Side-chain replacements in an antibody Fv directed at a Cohnella tautomerase family protein

A surface that mixes apolar side chains, exposed backbone and acidic groups poses a chemical problem: a binder must displace water from it while leaving the polar groups suitable partners. The site studied here, formed by helices and loops of a tautomerase family protein from Cohnella, was of this kind. All structures and binding outcomes described below were computed, and none was measured.

Target sequence: MVLVKIYGIRDKLGAIRLTLSDMVHMSLVDAFGIPEEDKFQRFFWLERDDFVYPAGHSEHYTIIEILIFEGRSDRAKKELINLIYERTAACGLTANDLEIVLIESPRVNWGINGLPADELKLPYRVDI

Starting Fv: VH: QVQLVQSGAEVKKPGSSVKVSCKASGGSLNNFIIHWVRQAPGQGLEWMGGIIALFDKTDYNQRFKGRVTITADESTSTAYMELSSLRSEDTAVYYCARSDFGEAGPFPFAYWGQGTLVTVSS VL: DIVMTQTPLSLSVTPGQPASISCRSSQSVRYSRRYDLLHWYLQKPGQSPQLLIYFASKRASGVPDRFSGSGSGTDFTLKISRVEAEDVGVYYCMQSRKLPFTFGQGTKLEIK

Backbone model:
Amino acid sequence: MVLVKIYGIRDKLGAIRLTLSDMVHMSLVDAFGIPEEDKFQRFFWLERDDFVYPAGHSEHYTIIEILIFEGRSDRAKKELINLIYERTAACGLTANDLEIVLIESPRVNWGINGLPADELKLPYRVDI
Amino acid sequence: QVQLVQSGAEVKKPGSSVKVSCKASGGSLNNFIIHWVRQAPGQGLEWMGGIIALFDKTDYNQRFKGRVTITADESTSTAYMELSSLRSEDTAVYYCARSDFGEAGPFPFAYWGQGTLVTVSS
Amino acid sequence: DIVMTQTPLSLSVTPGQPASISCRSSQSVRYSRRYDLLHWYLQKPGQSPQLLIYFASKRASGVPDRFSGSGSGTDFTLKISRVEAEDVGVYYCMQSRKLPFTFGQGTKLEIK
């Protein structure tokens, strides 16, 4: 399970919500090998007054937070970040307006299907 | 229903400019990318540039550097391509084409306008 | 710029026979482990180009299954299993991996 939160201004990013959703998810599939059906995303549309960021960014400024299990290699995590930047740039969302944070948590800290996740069999490897 | 309808044929003198319009139906210009492709008589296809209206982002083929300007008007769902300093070798059919946003980065040109013949005669 | 090279430049085919067109790129057009950004278009006489195959192997909507695409990286093939009269025109490959987007020089298909 990979949990994704995407923050931005509805007026400026809402038109590409589905595309942004697909690009982030397919980047996770390609970099981490998660199942294609395991899509867990939340979009947080903010009013301008509620979204504070430094000068030098446009109104398209976007934050992506991705909560993942611990144990993936630095190479896989960097690959994920690079894929997301490359793919979103093709839609016009430039690197200057995109911040990505990976948040790692041990499997024991996750409750999935009624169990701590360290007690589950996963359909994919985490230690890559 | 997706349609791209272009402005009519034009005859131009060398050194002048031409502005071709491309009116899109079947969605907002903010939902897709408009590209411009030309085809000289009996020749192949050449990508000129494109615009992502949502971000007001343009990309140009460097072969046309300084001569091509691509714009969009969201209120009329119309994209424009202006080619300046026309030469006889700019005689061609100019197509607009639409790319939808998709999951795999840069997108194929799924829909094409009918083409606009521009003739540059001295 | 990525140079796209098509072979042959011209084909003459008896109806019902197969046809094959090659496209080679001067650089890899691979985008990810799942996608090659290589596309095929058909321009029928007097018409605008129409998309046939995208991402090397995926058929566009309404394209008959006698059309198939294959290949990866730098070498790609469009195949027509049984050529029909309506398949006449010029076939172009195009890469969308790097700007500027570039087309092959075209392959003219004719019926014998």
């Amino acid at each position: 399970m990979v949990l994704v939160k995407i923050y931005g201004i509805r007026d400026k990013l809402g038109a590409i919500r589905l595309t942004l959703s697909d690009m982030v998810h397919m980047s996770l599939v390609d970099a981490f090998g998660i199942p294609e059906e395991d899509k867990f995303q939340r979009f947080f549309w903010l009013e301008r007054d509620d979204f504070v960021y430094p000068a030098g960014h446009s109104e398209h400024y976007t934050i992506i937070e991705i909560l993942i299990f611990e144990g993936r290699s630095d190479r896989a995590k960097k690959e994920l970040i690079n894929l997301i930047y490359e793919r979103t740039a093709a839609c016009g969302l430039t690197a200057n307006d995109l911040e990505i944070v990976l948040i790692e948590s041990p499997r024991v800290n996750w409750g999935i299907n009624g169990l701590p996740a360290d007690e589950l069999k996963l359909p994919y490897r985490v230690d890559i | 229903q997706v349609q791209l309808v272009q402005s009519g044929a034009e005859v131009k003198k060398p050194g002048s400019s031409v502005k071709v319009s491309c009116k899109a139906s079947g969605g907002s210009l903010n939902n897709f990318i408009i590209h411009w492709v030309r085809q000289a008589p009996g020749q192949g296809l050449e990508w000129m540039g494109g615009i992502i209206a949502l971000f007001d982002k343009t990309d140009y083929n460097q072969r046309f550097k300084g001569r091509v300007t691509i714009t969009a008007d969201e209120s009329t769902s119309t994209a424009y391509m202006e080619l300046s300093s026309l030469r006889s070798e700019d005689t061609a059919v100019y197509y607009c084409a639409r790319s939808d946003f998709g999951e795999a980065g840069p997108f194929p040109f799924a829909y094409w306008g009918q083409g606009t013949l521009v003739t540059v005669s001295s | 710029d990525i140079v796209m090279t098509q072979t042959p430049l011209s084909l003459s085919v008896t109806p019902g026979q197969p046809a094959s067109i090659s496209c080679r790129s001067s650089q890899s057009v691979r985008y990810s482990r799942r996608y090659d950004l290589l596309h095929w278009y058909l321009q029928k006489p007097g018409q605008s180009p129409q998309l046939l195959i995208y991402f090397a192997s995926k058929r566009a909507s309404g394209v008959p299954d006698r059309f198939s695409g294959s290949g990866s990286g730098t070498d790609f093939t469009l195949k027509i299993s049984r050529v029909e009269a309506e398949d006449v025109g010029v076939y172009y490959c195009m890469q969308s991996r790097k700007l500027p987007f570039t087309f092959g020089q075209g392959t003219k298909l004719e019926i014998k």

Residues are numbered sequentially along each chain. Binder residues carry the prefix VH or VL, and unprefixed residues belong to the target. Each variant was built on, and compared with, the best design up to that point, called the working design.

1. Once VH F55Y was in place, the Fv was predicted to bind more loosely. In CDR-H2, VH Phe55 had rested against a largely apolar target patch of Leu13, Ile16, His60, Cys91, Gly92 and Leu93. The variant could not be placed reliably, but burying a hydroxyl there was plausibly costly. Phenylalanine was retained.

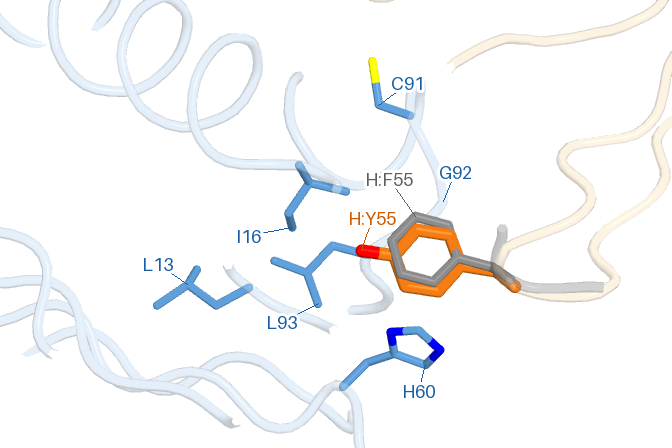
VH F55Y beside target Leu13, Ile16, His60, Cys91, Gly92 and Leu93, with the old side chain gray, the new one orange and target residues blue. The close-ups each come from a single predicted structure, whose polar contacts are dashed; the text counts only contacts that most of the models share.

2. In predicted binding, VH I52Y left the Fv on a par with the working design. VH Ile52 in CDR-H2 had touched target Cys91, whereas tyrosine also reached Ala90 and Gly92 and hydrogen-bonded to the Ala90 backbone. Loss of the salt bridge between VL Arg33 and Asp30 may have offset these gains, and the replacement was not kept.

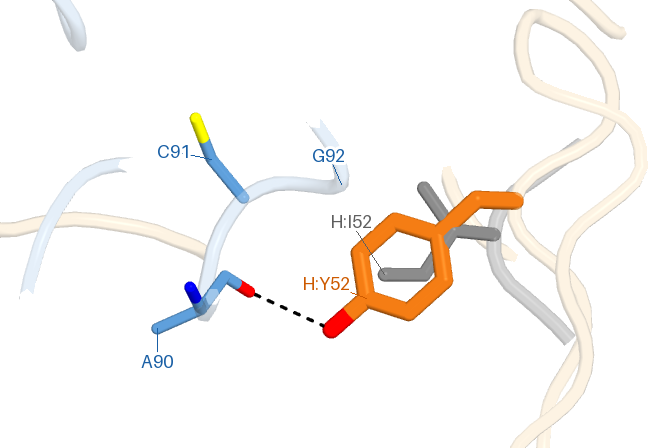
VH I52Y with target Ala90, Cys91 and Gly92.

3. With VH F101I/F107R and VL R34A included, the Fv was expected to fall far short of the working design. In CDR-H3, VH Phe101 had contacted target Ile16 and Cys91, and VH Phe107 had also met Cys91. In CDR-L1, VL Arg34 had lain against Met26 and paired with Glu36. No dependable complex emerged for this discarded variant, and the result implicated no single replacement.

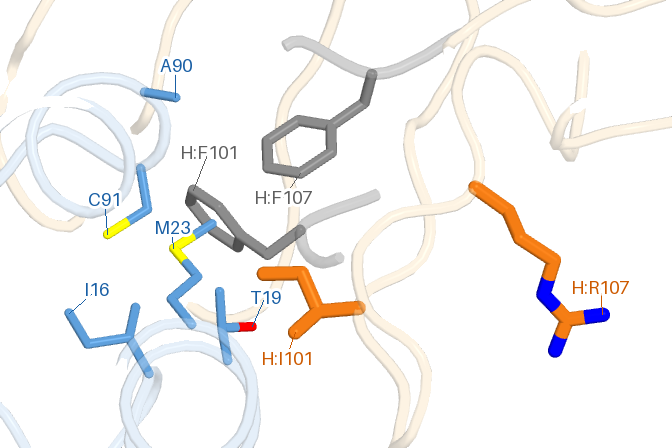
VH F101I/F107R with target Ile16, Thr19, Met23, Ala90 and Cys91.

4. The Fv carrying VH F55N underperformed the working design in modelled binding and was set aside. Its position on the target was uncertain, but a small, polar amide probably could not replace the ring lying against Ile16 and Leu93. Together with the tyrosine result, this suggested that the patch favored a wholly apolar partner.

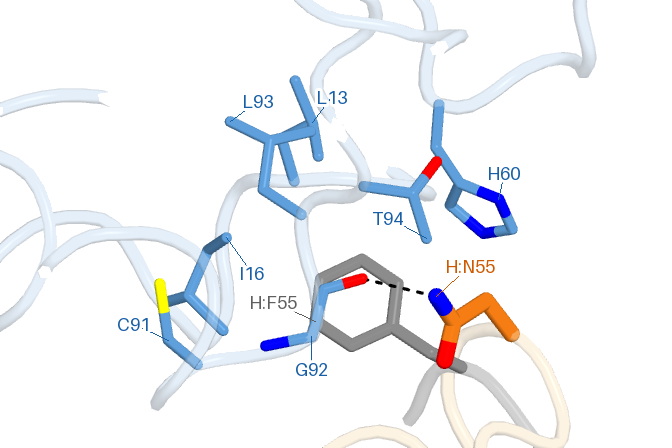
VH F55N with target Leu13, Ile16, His60 and Cys91 through Thr94.

5. VH F101I alone appeared, by computation, to render the Fv a far less potent binder. No reliable arrangement was obtained, although branched isoleucine presumably covered target Ile16 and Cys91 less well than a flat ring. The replacement, which was rejected, thus sufficed for a large loss without its companions from variant 3.

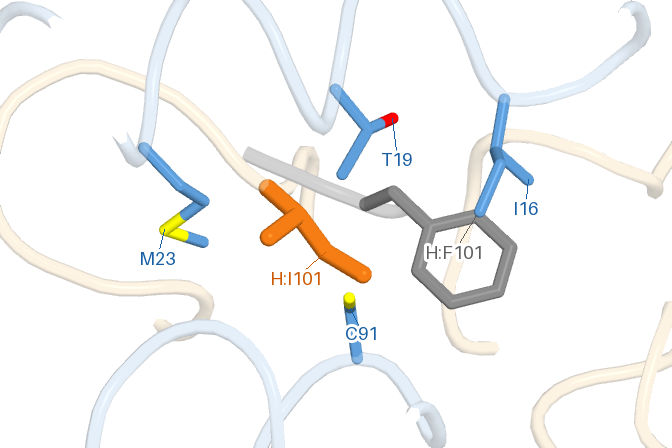
VH F101I with target Ile16, Thr19, Met23 and Cys91.

6. Once VL Y35R was introduced, the Fv was predicted to bind more tightly. VL Tyr35 in CDR-L1 had only grazed target Met26, whereas arginine formed a salt bridge with Asp22. Pairing this helical carboxylate apparently outweighed losses elsewhere: VH Glu103 left Asp22, and VL Arg33 gave up its hydrogen bond to the Val29 backbone and its salt bridge with Asp30. This variant became the working design.

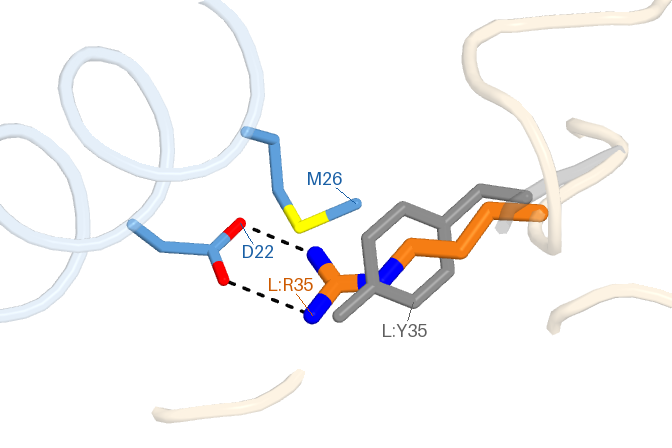
VL Y35R with target Asp22 and Met26, the earlier binder superimposed on the new pose.

7. In terms of computed binding, VL R34Y made the Fv comparable to the working design. The salt bridge from VL Arg34 to target Glu36 gave way to tyrosine packing against Val29 and Glu36. Nearby, VL Ser32 met Met26 and the VL Arg33 backbone hydrogen-bonded to Asp30. The exchange seemed roughly even, and arginine stayed.

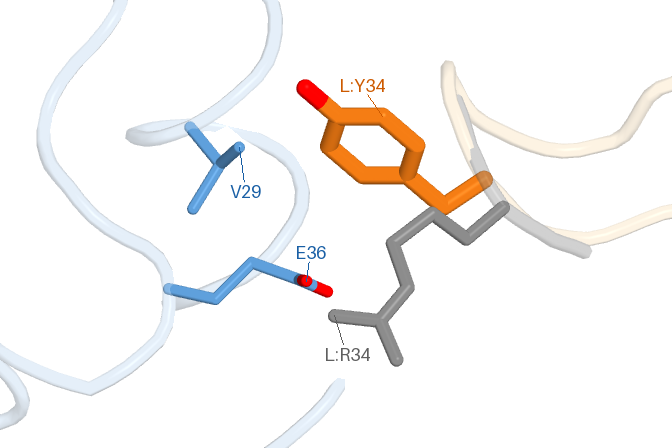
VL R34Y with target Val29 and Glu36.

8. As long as VH G102F was present, the Fv was expected to underperform the working design. VH Gly102 in CDR-H3 had scarcely touched target Leu18 and Thr19. The phenylalanine backbone hydrogen-bonded to Thr19, and VL Arg33 regained its bond to Val29, so the contacts did not explain the loss. Glycine, which was retained, may have offered the loop useful conformational freedom.

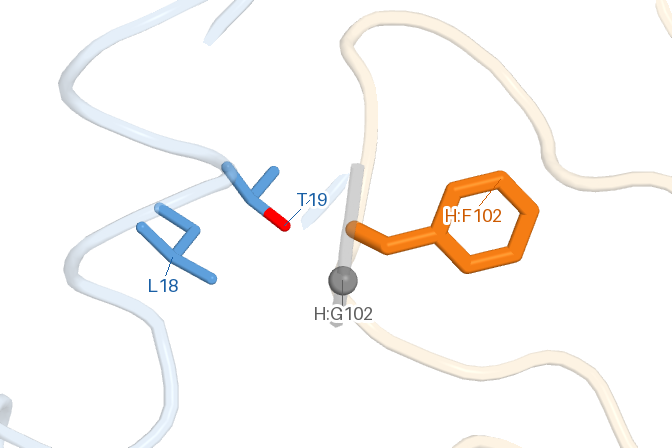
VH G102F with target Leu18 and Thr19.

9. The Fv bearing VH F101W/P108L/A110G outperformed the working design in predicted binding and succeeded it. VH Trp101 preserved the phenylalanine's contacts with target Ala15, Ile16 and Cys91 and extended to Thr19, while VH positions 108 and 110 made no persistent contact before or after. Elsewhere, VH Lys57 met Gly92, VH Glu103 returned to Asp22, and the VL Arg33 backbone bonded to Asp30. The broader indole was a plausible contributor, but this variant could not separate the three CDR-H3 replacements.

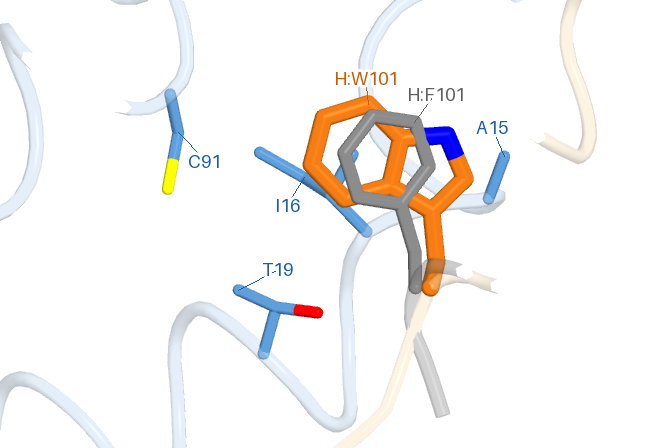
VH F101W with target Ala15, Ile16, Thr19 and Cys91.

10. VL R34Y, on this new background, was computed to leave the Fv about equally potent. VL Arg34 now touched target Glu36 without a salt bridge. Tyrosine kept that contact and added Val29, while VL Arg33 ceased to lean on Asp30. The position again seemed to accommodate either residue, and the working design was unchanged.

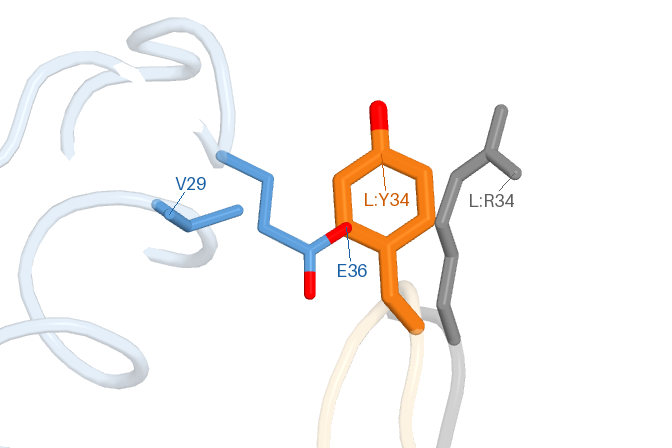
VL R34Y beside target Val29 and Glu36.

11. Once VL F101Y was made, the Fv was predicted to bind much as before. Neither ring at this CDR-L3 position engaged the target consistently, so the added hydroxyl probably had little bearing on the interface. It was not carried forward.

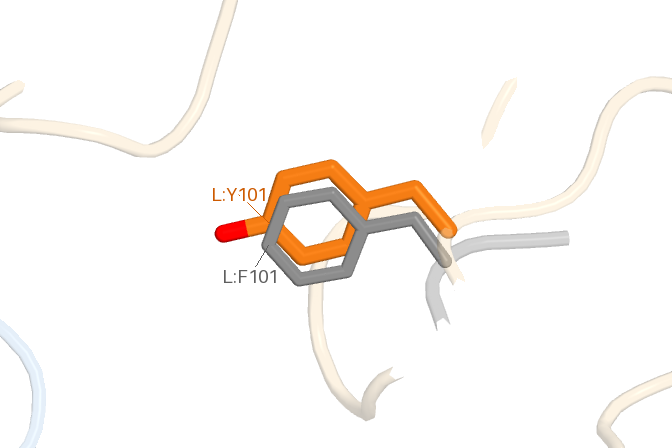
VL F101Y, with no target residue near enough to be drawn.

12. For modelled binding, VH E103S put the Fv level with the working design. VH Glu103 in CDR-H3 had pressed against target Asp22, bringing like charges together, whereas serine merely brushed Leu18 and Asp22. Relief of repulsion may have balanced the lost packing, and glutamate remained.

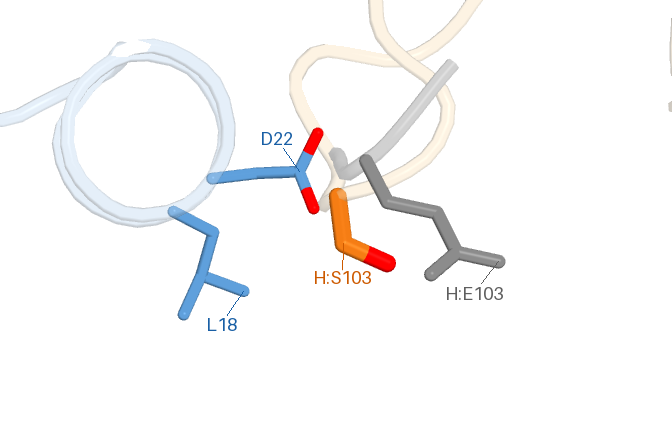
VH E103S with target Leu18 and Asp22.

13. With VH K57E/W101F and VL R34N included, the Fv was expected to trail the working design. VH Glu57 in CDR-H2 touched target Gly92 as lysine had, but VH Phe101 no longer reached Thr19, and VL Asn34 lacked the arginine's contact with Glu36. VH Glu103 exchanged Asp22 for a salt bridge with Lys39, and VL Arg33 lost its packing against Asp30. The decline could not be assigned to one replacement, and all were dropped.

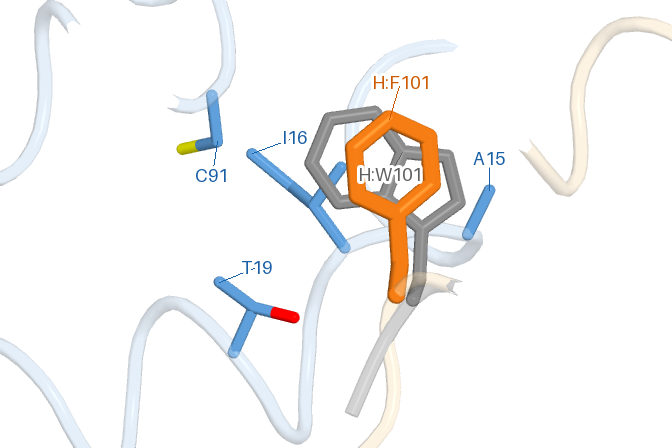
VH W101F with target Ala15, Ile16, Thr19 and Cys91.

14. The Fv carrying VH N30S approximately matched the working design in predicted binding. Asparagine and serine at this CDR-H1 position both only skimmed target Ala15, so exchanging one small polar group for another presumably mattered little. Asparagine was kept.

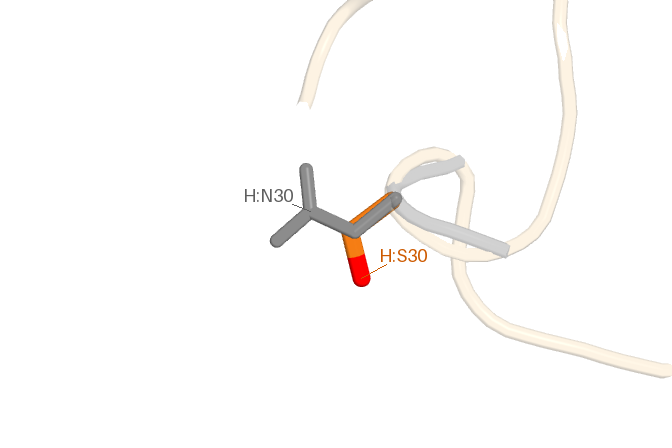
VH N30S, with no target residue near enough to be drawn.

15. VH L29F appeared, by computation, to render the Fv a more potent binder. Neither residue at this CDR-H1 position made lasting contact with the target. However, VH Asn30 gained a hydrogen bond to the Asp11 backbone, VH Leu54 settled against Lys12, and the VH Ala104 backbone bonded to Asp22, while VH Phe107 lost Met23. The larger side chain may have repositioned the loops from within the domain. This variant became the working design.

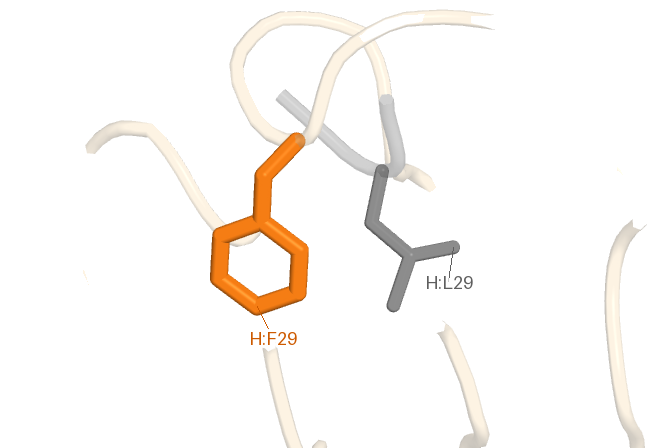
VH L29F, with no target residue near enough to be drawn.

16. Once VH W101F was introduced alone, the Fv was predicted to bind far more loosely. The smaller ring held target Ile16 and Cys91 but relinquished Ala15 and Thr19. The contacts of VH Asn30 with Asp11, VH Leu54 with Lys12 and VH Glu103 with Asp22 also disappeared. New packing by VH Phe107 on Met23, VL Ser32 on Met26 and VL Arg34 on Glu36 evidently did not compensate. This reversion isolated the value of tryptophan, which was retained.

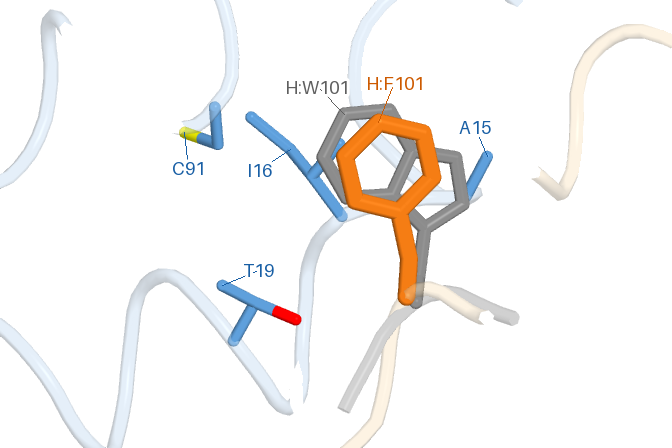
VH W101F beside target Ala15, Ile16, Thr19 and Cys91.

17. In predicted binding, VH W101Y made the Fv far inferior to the working design. Tyrosine kept target Ile16, Thr19 and Cys91 and hydrogen-bonded to the Cys91 backbone, but missed Ala15. VH Phe107 gained Met23 and VL Arg97 paired with Glu86, while VH Asn30, VH Ile52 and VH Lys57 lost Asp11, Cys91 and Gly92, respectively. An added hydrogen bond apparently could not substitute for the breadth of the indole, and tryptophan stayed.

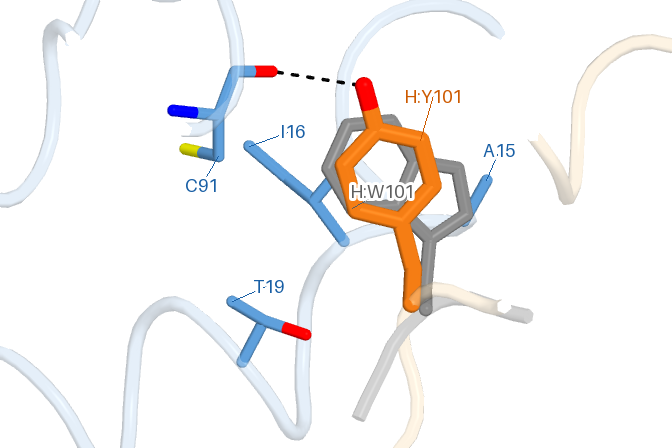
VH W101Y with target Ala15, Ile16, Thr19 and Cys91.

The best design overall was variant 15, which combined VH L29F/F101W/P108L/A110G with VL Y35R. Its interface was modelled with confidence, and it was predicted to bind far better than the starting Fv.

Final Fv: VH: QVQLVQSGAEVKKPGSSVKVSCKASGGSFNNFIIHWVRQAPGQGLEWMGGIIALFDKTDYNQRFKGRVTITADESTSTAYMELSSLRSEDTAVYYCARSDWGEAGPFLFGYWGQGTLVTVSS VL: DIVMTQTPLSLSVTPGQPASISCRSSQSVRYSRRRDLLHWYLQKPGQSPQLLIYFASKRASGVPDRFSGSGSGTDFTLKISRVEAEDVGVYYCMQSRKLPFTFGQGTKLEIK

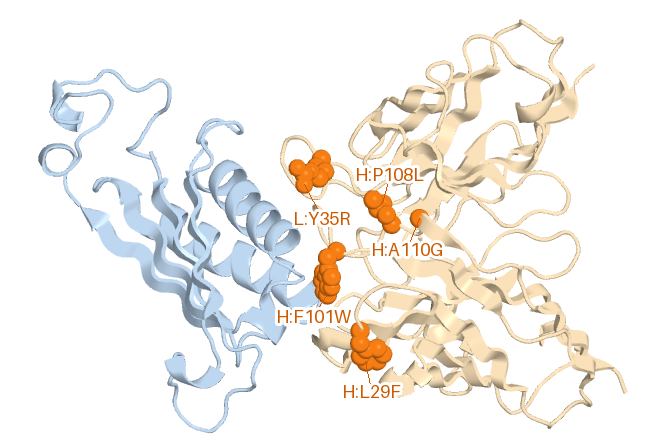
The whole final complex, with the target pale blue, the binder pale orange and side chains that differ from the start as orange spheres.

Taken together, the predictions favored an aromatic core over target Ile16 and Cys91. VH position 101 was best served by tryptophan, broad enough to span Ala15 and Thr19 as well, and VH position 55 by phenylalanine against His60 and the Cys91 to Leu93 loop. Beside this core, they favored arginine at VL 35 to pair with Asp22, and phenylalanine at VH 29, probably as indirect support for the loops. Tyrosine at VH 52 or VL 34 and serine at VH 103 were tolerated without benefit, so an extra contact or the removal of a like charge did not guarantee a gain. The replacements to avoid, by these predictions, were smaller side chains at VH 101, polar groups at VH 55 and a bulky ring in place of VH Gly102.